Mutating a minibinder against a plant Copia-like domain

The target is a retrotransposon Copia-like N-terminal domain-containing protein from flowering plants (Mesangiospermae), and the sequence used may be just one domain of it.

Target sequence: MANTSVPKYQYPANLNVANFVSLKLSSTNYLLWETQVLSLIESQDLLGFVTGDTIPPYTKITDANNTNIIPNPDLAAWTRTDRLVKAWITATISEEALGVVVGLKTSHDVWSALQNAFSQGSQAREFELLLKLQEKKKDSTPLSTISRTSRLYVMG

The site combines the target's helical residues A18 to F20, the loop through S22, and a helical face running from L32 past Q36 to S43. It mixes hydrophobic side chains with polar groups available for hydrogen bonding. The binder has 63 residues and meets this surface with two helices.

Starting binder: MSEFGRKMGMAKALVLSRLVREYRRAVGREELTEEEQRAVFREAKREMREVRKQIEREAEAAQ

Structure prediction before any mutation:
């Protein structure tokens, strides 16, 4: 195959977020929402934008031979990808959460604000602990039983 | 490595999305209760154990 240049940052513009993230963030579903969103972002090797580990390049760089100051093209590429990741996150949040993220510029800042606002619910912490305890016990209720019970409850 | 992480992330995203769809179809509504979300998460963890083994086998075979 012909060798072609590789962009410095991934830009998976054609990915359909709805195929991977089926929940809107709410006060009752943070853990499941978080897992869906992070799984998508991990699948595209873009977690560093969310964690802050993929640090934006300097705004300007110097020409080594002339000391001219020029715009850094890597910053434009970084910003494009960061905007895509931010758009994925914001497409998965409810109207309540939009107020939390108004005016924030980067996907890292948006993620941090949502995490701070929604991850500290006592129900979310209890849910995570219960799942860990259930993993140590082998008496889990199977999916078919839970689905049947839920159908009867909904119908009744 | 990076390739393993990408495959695991893609697989987890698809498994969770499918399970949410299956639960929604079973209960006849879009919003799942906390109990139903716990069931989705437990089943996803179970499925991902087998998926991890498959991804590891494929990575080994590509050597």
């Amino acid at each position: 195959m012909a060798n072609t240049s590789v962009p410095k940052y991934q830009y998976p513009a054609n990915l359909n977020v709805a195929n991977f993230v089926s929940l809107k963030l709410s006060s009752t579903n943070y853990l499941l929402w978080e897992t869906q969103v992070l799984s998508l972002i991990e699948s595209q090797d873009l977690l560093g934008f969310v964690t802050g580990d993929t640090i934006p390049p300097y705004t300007k760089i110097t020409d080594a031979n002339n000391t001219n100051i020029i715009p850094n093209p890597d910053l434009a590429a970084w910003t494009r990808t960061d905007r895509l990741v931010k758009a994925w996150i914001t497409a998965t949040i409810s109207e309540e959460a939009l107020g939390v993220v108004v005016g924030l510029k980067t996907s890292h800042d948006v993620w941090s604000a949502l995490q701070n606002a929604f991850s500290q619910g006592s129900q979310a912490r209890e849910f995570e602990l219960l799942l860990k305890l259930q993993e140590k016990k082998k008496d889990s209720t199977p999916l078919s039983t839970i689905s049947r019970t839920s159908r009867l409850y909904v119908m009744g | 490595m990076s390739e393993f992480g990408r495959k695991m992330g893609m697989a987890k995203a698809l498994v969770l999305s499918r399970l949410v769809r299956e639960y929604r179809r079973a209960v006849g509504r879009e919003e799942l209760t906390e109990e139903e979300q716990r069931a989705v998460f437990r089943e996803a963890k179970r499925e991902m154990r087998e998926v991890r083994k498959q991804i590891e086998r494929e990575a080994e075979a590509a050597q």

Every structure and binding effect described here comes from computation, and none has been measured. Each round mutates the template, meaning the best design so far, and is judged against it. Mutations always refer to the binder.

1. Binder F41, in helix 2, rests against target L32 and T35. What does F41Y do? Prediction: a loss, so the starting design remains the template. The variant cannot be placed reliably on the target. Tyrosine adds only a hydroxyl, but that polar group may be costly to bury beside a leucine.

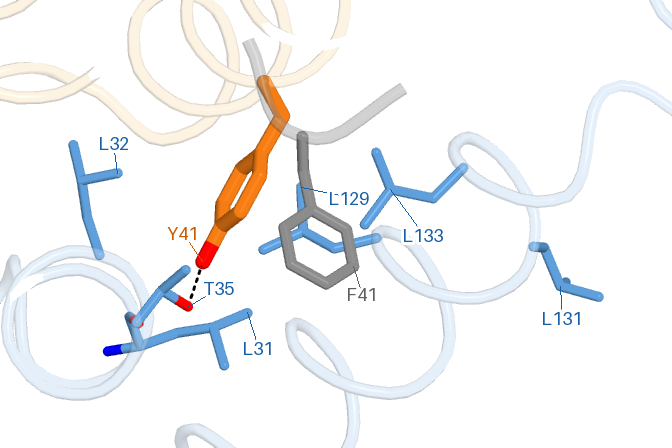
F41Y near target L31, L32 and T35, with the old side chain gray, the new one orange and target residues blue, as in all the close-ups. These views use one predicted model apiece and draw its polar contacts as dashes; the text goes by what most predictions agree on, which may be fewer bonds.

2. Binder E34 and E36, in helix 2, have no lasting contact with the target. How does E34D/E36L fare? Prediction: the pair is harmful and is dropped. No dependable binding arrangement emerges, and the original contacts do not explain why. Aspartate favors helices less than glutamate does, which could matter, but neither mutation is tested alone.

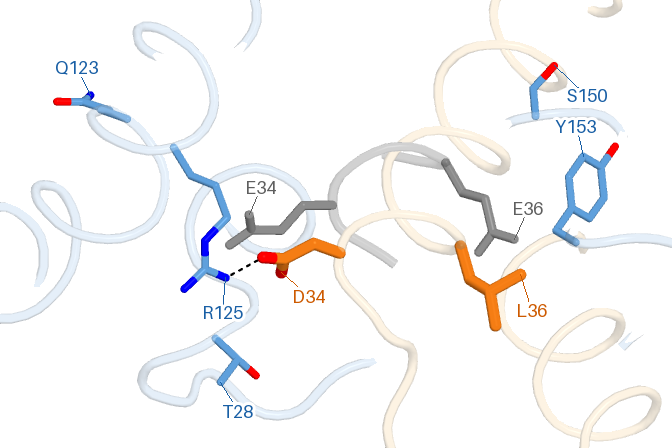
E34D/E36L, with target T28, R125 and Y153.

3. Binder Q37, in helix 2, lies against target N29 and L32. What follows from Q37Y? Prediction: a large loss, leaving the template unchanged. The binder's position becomes uncertain. A rigid aromatic ring probably fits this partly polar spot less well than a slender, flexible amide.

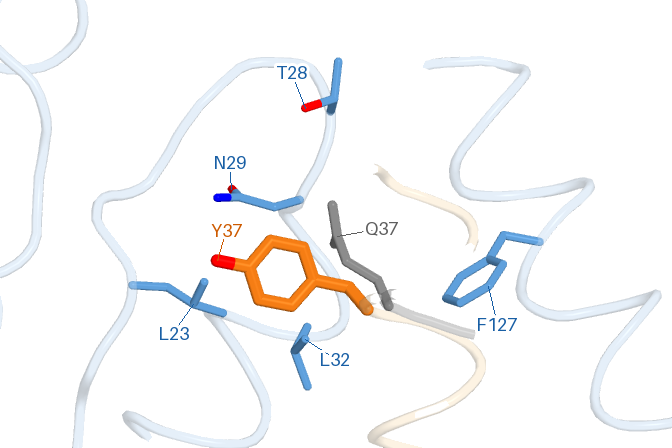
Q37Y laid onto the earlier design's pose, near target T28, N29 and L32.

4. Binder A13, in helix 1, nestles against target F20 and S39. What happens with A13R? Prediction: it strongly destabilizes the complex and is discarded. No convincing fit is found. Alanine probably lets the helix approach closely, whereas arginine needs both room and a partner for its charge.

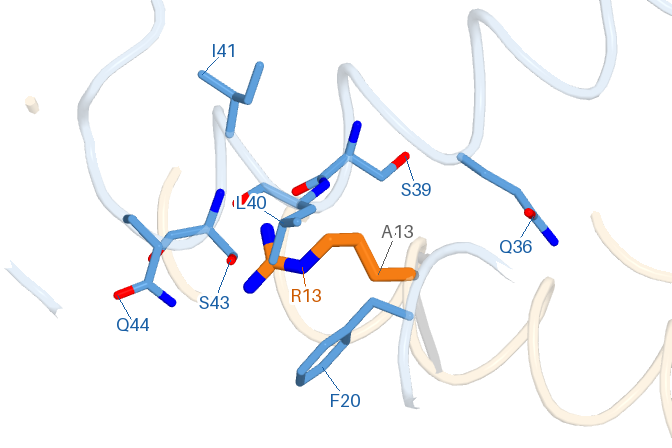
A13R laid onto the earlier design's pose, among target F20, Q36, S39 and L40.

5. In helix 1, binder M10 touches target F20 and S43, and binder V20 touches target S22. What is the effect of M10F/V20T? Prediction: a gain, and this design becomes the template. F10 keeps methionine's partners, while T20 hydrogen-bonds to target Q36. The binder also shifts: its M1 backbone bonds to target D45, and its R21 bonds to the backbone of target A18 and leans on S22. Aromatic packing and threonine's hydroxyl are both plausible contributors, but their shares cannot be separated.

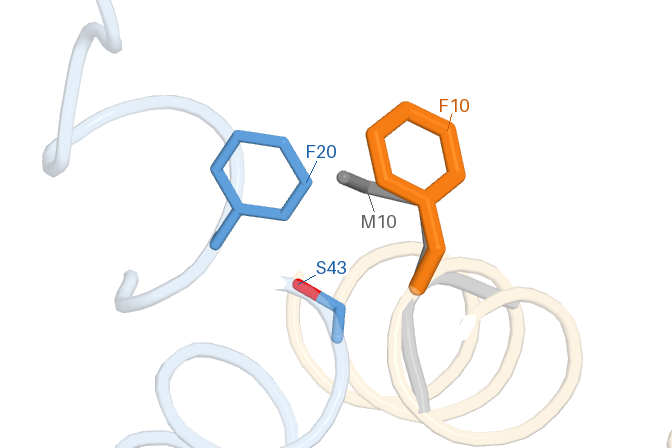
M10F beside target F20 and S43, with the old binder laid onto the new pose.

6. In helix 1, binder G5 grazes target E42, while binder R21 bonds to the backbone of target A18 and touches S22. Where does G5S/R21E lead? Prediction: the pair is expected to hurt and is not kept. The binder moves, and S5 gains a hydrogen bond to target E42. E21 still touches target S22 but loses the bond to A18. Glutamate cannot donate to a backbone carbonyl as arginine can, which may outweigh serine's new bond.

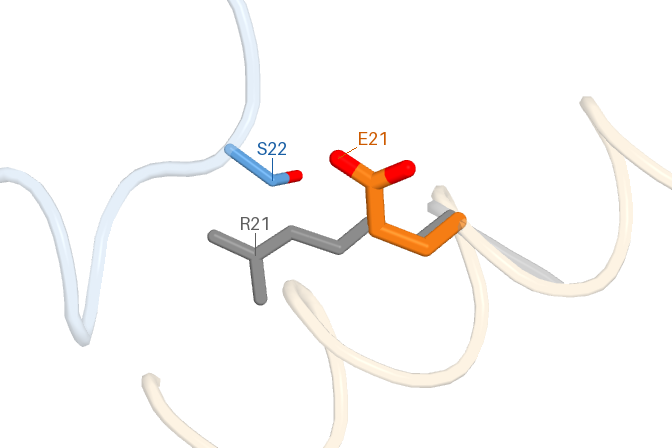
R21E beside target S22, with the old binder laid onto the new pose.

7. Binder G9, in helix 1, only brushes target S39, L40, E42 and S43. What does G9H do here? Prediction: it is highly damaging in this template, which stays as it is. The variant has no well-defined placement, so there are no trustworthy new contacts to explain the result.

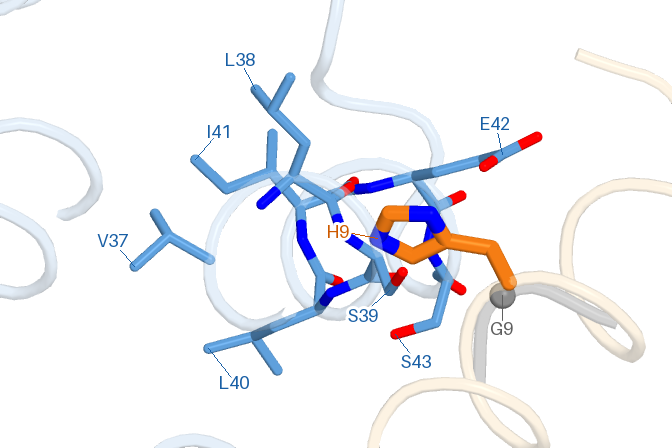
G9H laid onto the earlier design's pose, near target S39, L40, E42 and S43.

8. Binder L14 and S17, in helix 1, both touch target F20, and the S17 backbone bonds to target S22. How does L14Q/S17Y compare? Prediction: a large loss, and both are dropped. Q14 has no stable contact. Y17 bonds to the backbone of target A18 and spreads across N19 to S22, but the binder shifts, its M1 loses the bond to target D45, and its R21 lets go of A18 and S22. Lost hydrophobic cover on target F20, displacement by the tyrosine, or both may be responsible.

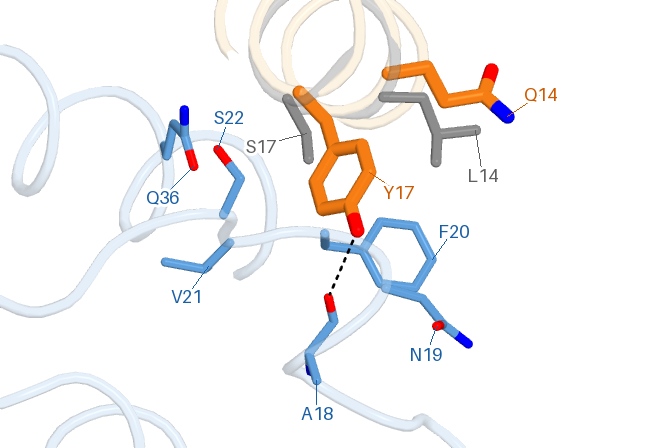
L14Q/S17Y, with target A18, N19, F20, V21 and S22.

9. Binder S17 sits by target F20 and S22. Binder Q37 now bonds to the backbone of target T28, besides touching N29 and L32. What comes of S17L/Q37V? Prediction: the pair is very harmful, so the template stands. The complex has no reliable geometry. Both replacements lack side-chain hydrogen-bonding groups, a likely drawback beside exposed backbone, though either could dominate.

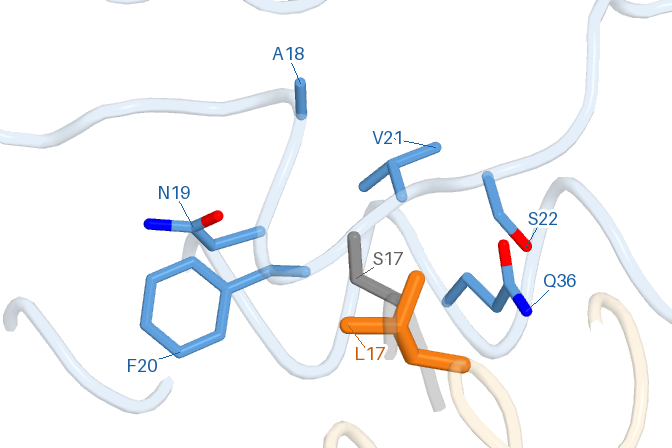
S17L near target N19, F20, S22 and Q36.

10. Binder K12, in helix 1, touches target S39, and binder Q37 reaches target T28, N29 and L32. What about K12I/Q37S? Prediction: a large loss, with neither carried forward. How the variant would sit is unclear. Serine may be too short to reach the T28 backbone, and branched isoleucine may suit the helix less well than lysine.

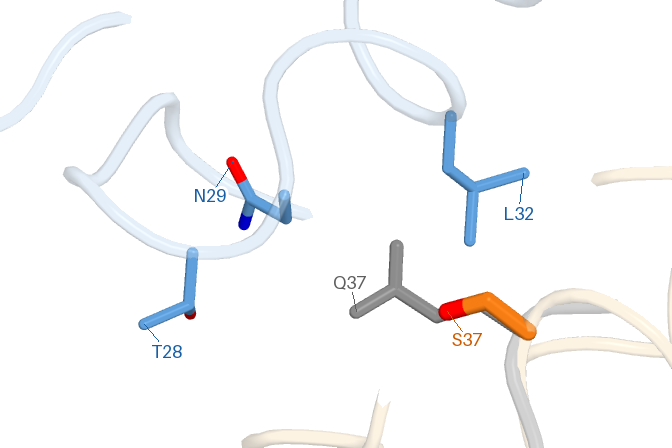
Q37S laid onto the earlier design's pose, near target T28, N29 and L32.

11. Binder S17 lies against target F20, with its backbone bonded to target S22. What does S17H do by itself? Prediction: it is expected to hurt badly and is set aside. No credible arrangement is found. Histidine can still form hydrogen bonds, so size is the likelier problem: this position appears to have little room.

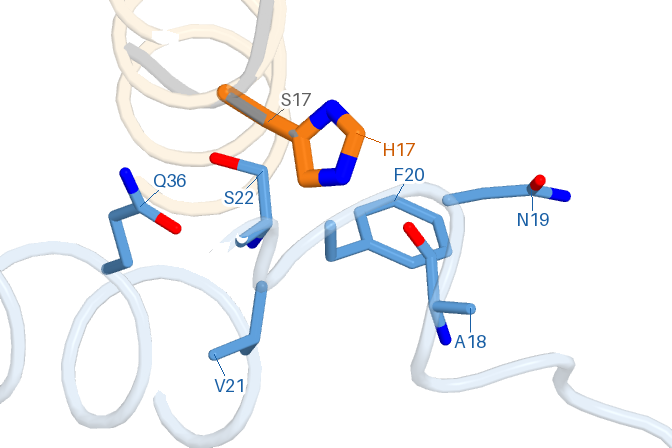
S17H laid onto the earlier design's pose, near target N19, F20 and S22.

12. Binder R24, in helix 1, hydrogen-bonds to the backbone of target S22. How does R24Q turn out? Prediction: it is advantageous and joins M10F/V20T in the template. Q24 keeps that bond, although binder M1 loses its bond to target D45. A shorter, neutral side chain may do the same job with less flexibility to give up, but the contacts alone do not explain the gain.

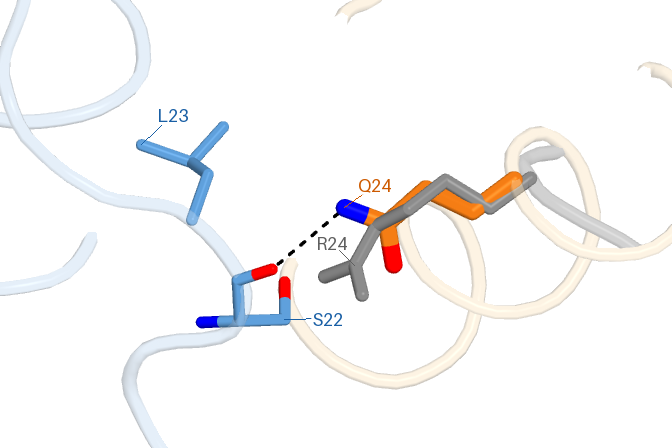
R24Q beside target S22 and L23, with the old binder laid onto the new pose.

13. Binder R6, early in helix 1, rests on target S43. What is the result of R6I? Prediction: a loss, so arginine stays. The binder shifts, and I6 touches target D45 as well as S43. With target E42 and D45 nearby, a positive charge probably suits this acidic patch better than a hydrocarbon does.

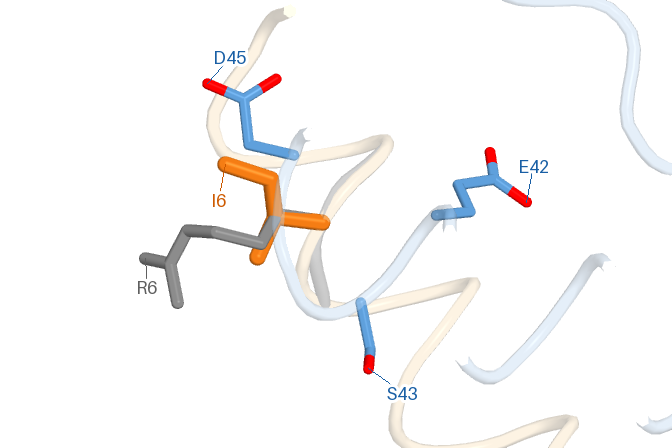
R6I near target E42, S43 and D45, with the old binder laid onto the new pose.

14. Binder L16, in helix 1, lies across target T35 and Q36. What does the isomer swap L16I do? Prediction: it greatly destabilizes the complex and is not adopted. The binder no longer settles in a clear position. Isoleucine is similarly hydrophobic but branches closer to the backbone, so shape is the likely cause.

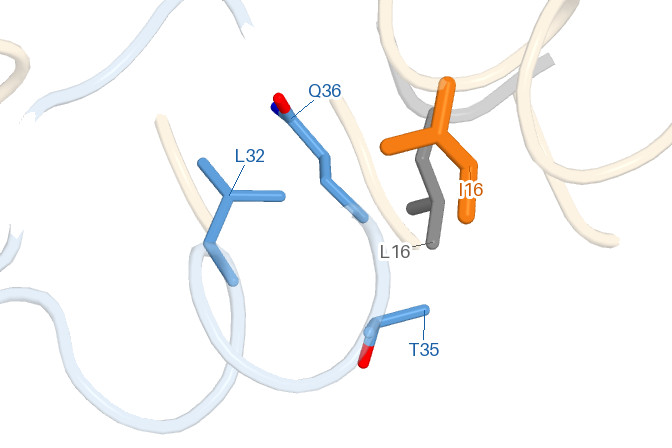
L16I near target L32, T35 and Q36.

15. Binder S17 now bonds to the backbone of target N19, alongside its contacts with F20 and S22. Binder F41 covers target L31, L32 and T35. How does S17E/F41Y fare? Prediction: the pair is severely damaging and is dropped. Its placement is unresolved. F41Y was already unfavorable in round 1, and glutamate may add trouble by bringing bulk and negative charge close to the target's backbone.

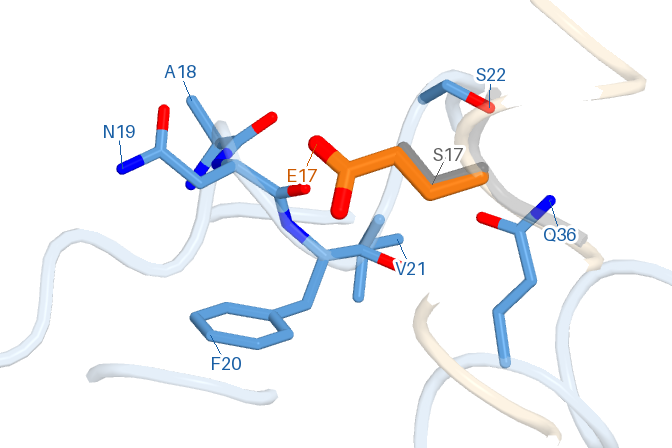
S17E laid onto the earlier design's pose, near target N19, F20 and S22.

16. Binder G9 still makes only glancing contact with target S39, L40, E42 and S43. What does G9H do in the present template? Prediction: it is helpful and is carried forward. H9 settles against target S39, E42 and S43 and hydrogen-bonds to E42. The binder shifts, adding a bond from its L16 backbone to target Q36. Histidine plausibly fills space that glycine leaves empty. Yet only R24Q separates this template from that of round 7, and the contacts do not explain the reversal, so the benefit deserves caution.

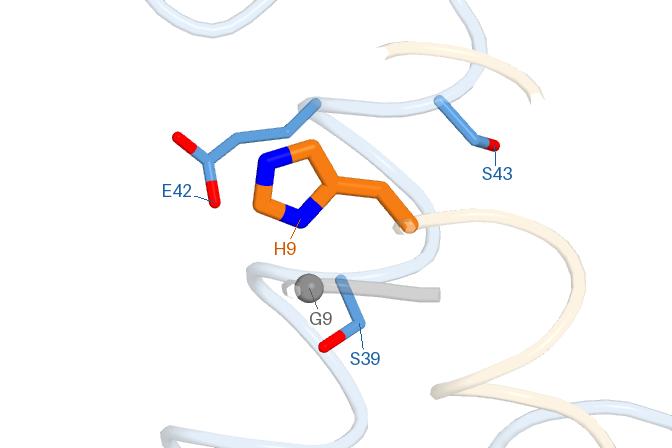
G9H beside target S39, E42 and S43.

17. Binder F41 lies on target L31, L32 and T35. What happens with F41L? Prediction: a loss, and phenylalanine is retained. L41 keeps the same partners and binder V40 reaches target L32, but the binder moves and its L16 loses the bond to target Q36. Taken with F41Y, this suggests that the patch prefers a broad, wholly nonpolar ring.

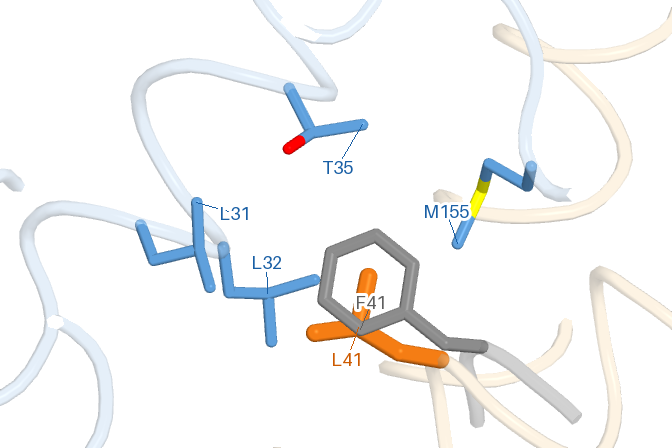
F41L beside target L31, L32 and T35.

18. Binder T33, in the loop between the helices, has no persistent target contact. What does T33E do? Prediction: it is tolerated, with essentially no change, and the template keeps threonine. The binder shifts, but E33 finds no regular partner either, which probably explains why the added charge matters so little.

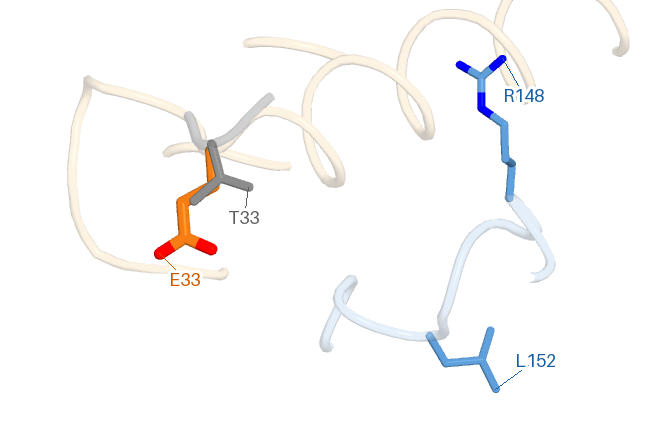
T33E, with target R148 and L152.

19. Binder L16 touches target T35 and Q36, with its backbone bonded to Q36. Binder Q37 bonds to the backbone of target T28 and touches N29 and L32. What follows from L16F/Q37A? Prediction: a large loss, so neither is kept. In a shifted complex, F16 preserves leucine's contacts and adds target L32, while A37 merely skims L32. Losing glutamine's bond and packing is a plausible cause, though the larger ring may also contribute.

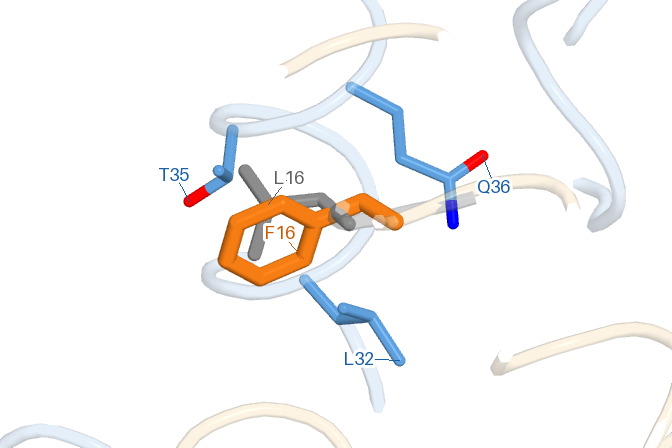
L16F beside target L32, T35 and Q36.

The best design overall comes from round 16 and carries G9H/M10F/V20T/R24Q. It shows a large predicted gain over the start, and its interface is modelled with confidence.

Final binder: MSEFGRKMHFAKALVLSRLTREYQRAVGREELTEEEQRAVFREAKREMREVRKQIEREAEAAQ

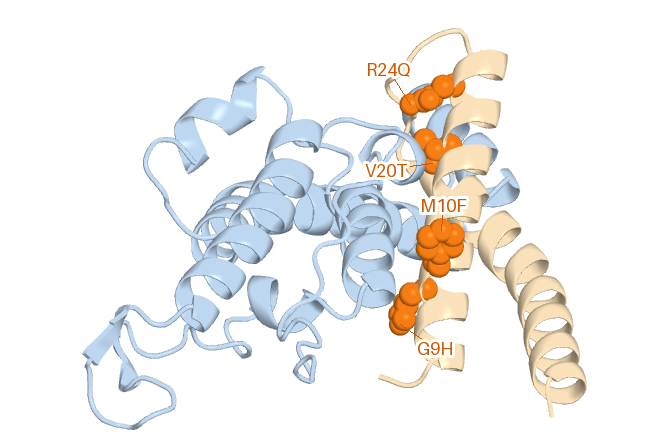
The final complex, with the target pale blue, the binder pale orange and side chains that differ from the start shown as orange spheres.

What does this target want from a binder? The predictions favor two hydrophobic patches bordered by hydrogen bonds. Binder F10, A13 and L14 surround target F20, while binder F41 covers target L31, L32 and T35. Leucine is favored at binder position 16, against target T35 and Q36. Positions 13 and 17 appear to need small side chains, with S17 close enough to bond to target N19 and S22.

Around these patches, the predictions favor polar groups with the right reach. Binder R21, Q24 and Q37 bond to the backbones of target A18, S22 and T28, respectively, and binder T20 bonds to target Q36. The acidic end of the site suits binder R6 and, in the final background, H9, which bonds to target E42. The final model also has the binder's M1 backbone bonded to target D45 and a salt bridge between binder E34 and target R125. Support for F10, T20, L14 and R21 is less direct, since those positions change only in paired mutations.

The predictions argue against bulk at binder positions 13 and 17, isoleucine at 6 or 16, and tyrosine or leucine at 41. Every design that replaces Q37 also does worse. A new contact is not enough by itself to bring a predicted gain, particularly when the binder gives up existing hydrogen bonds along the way.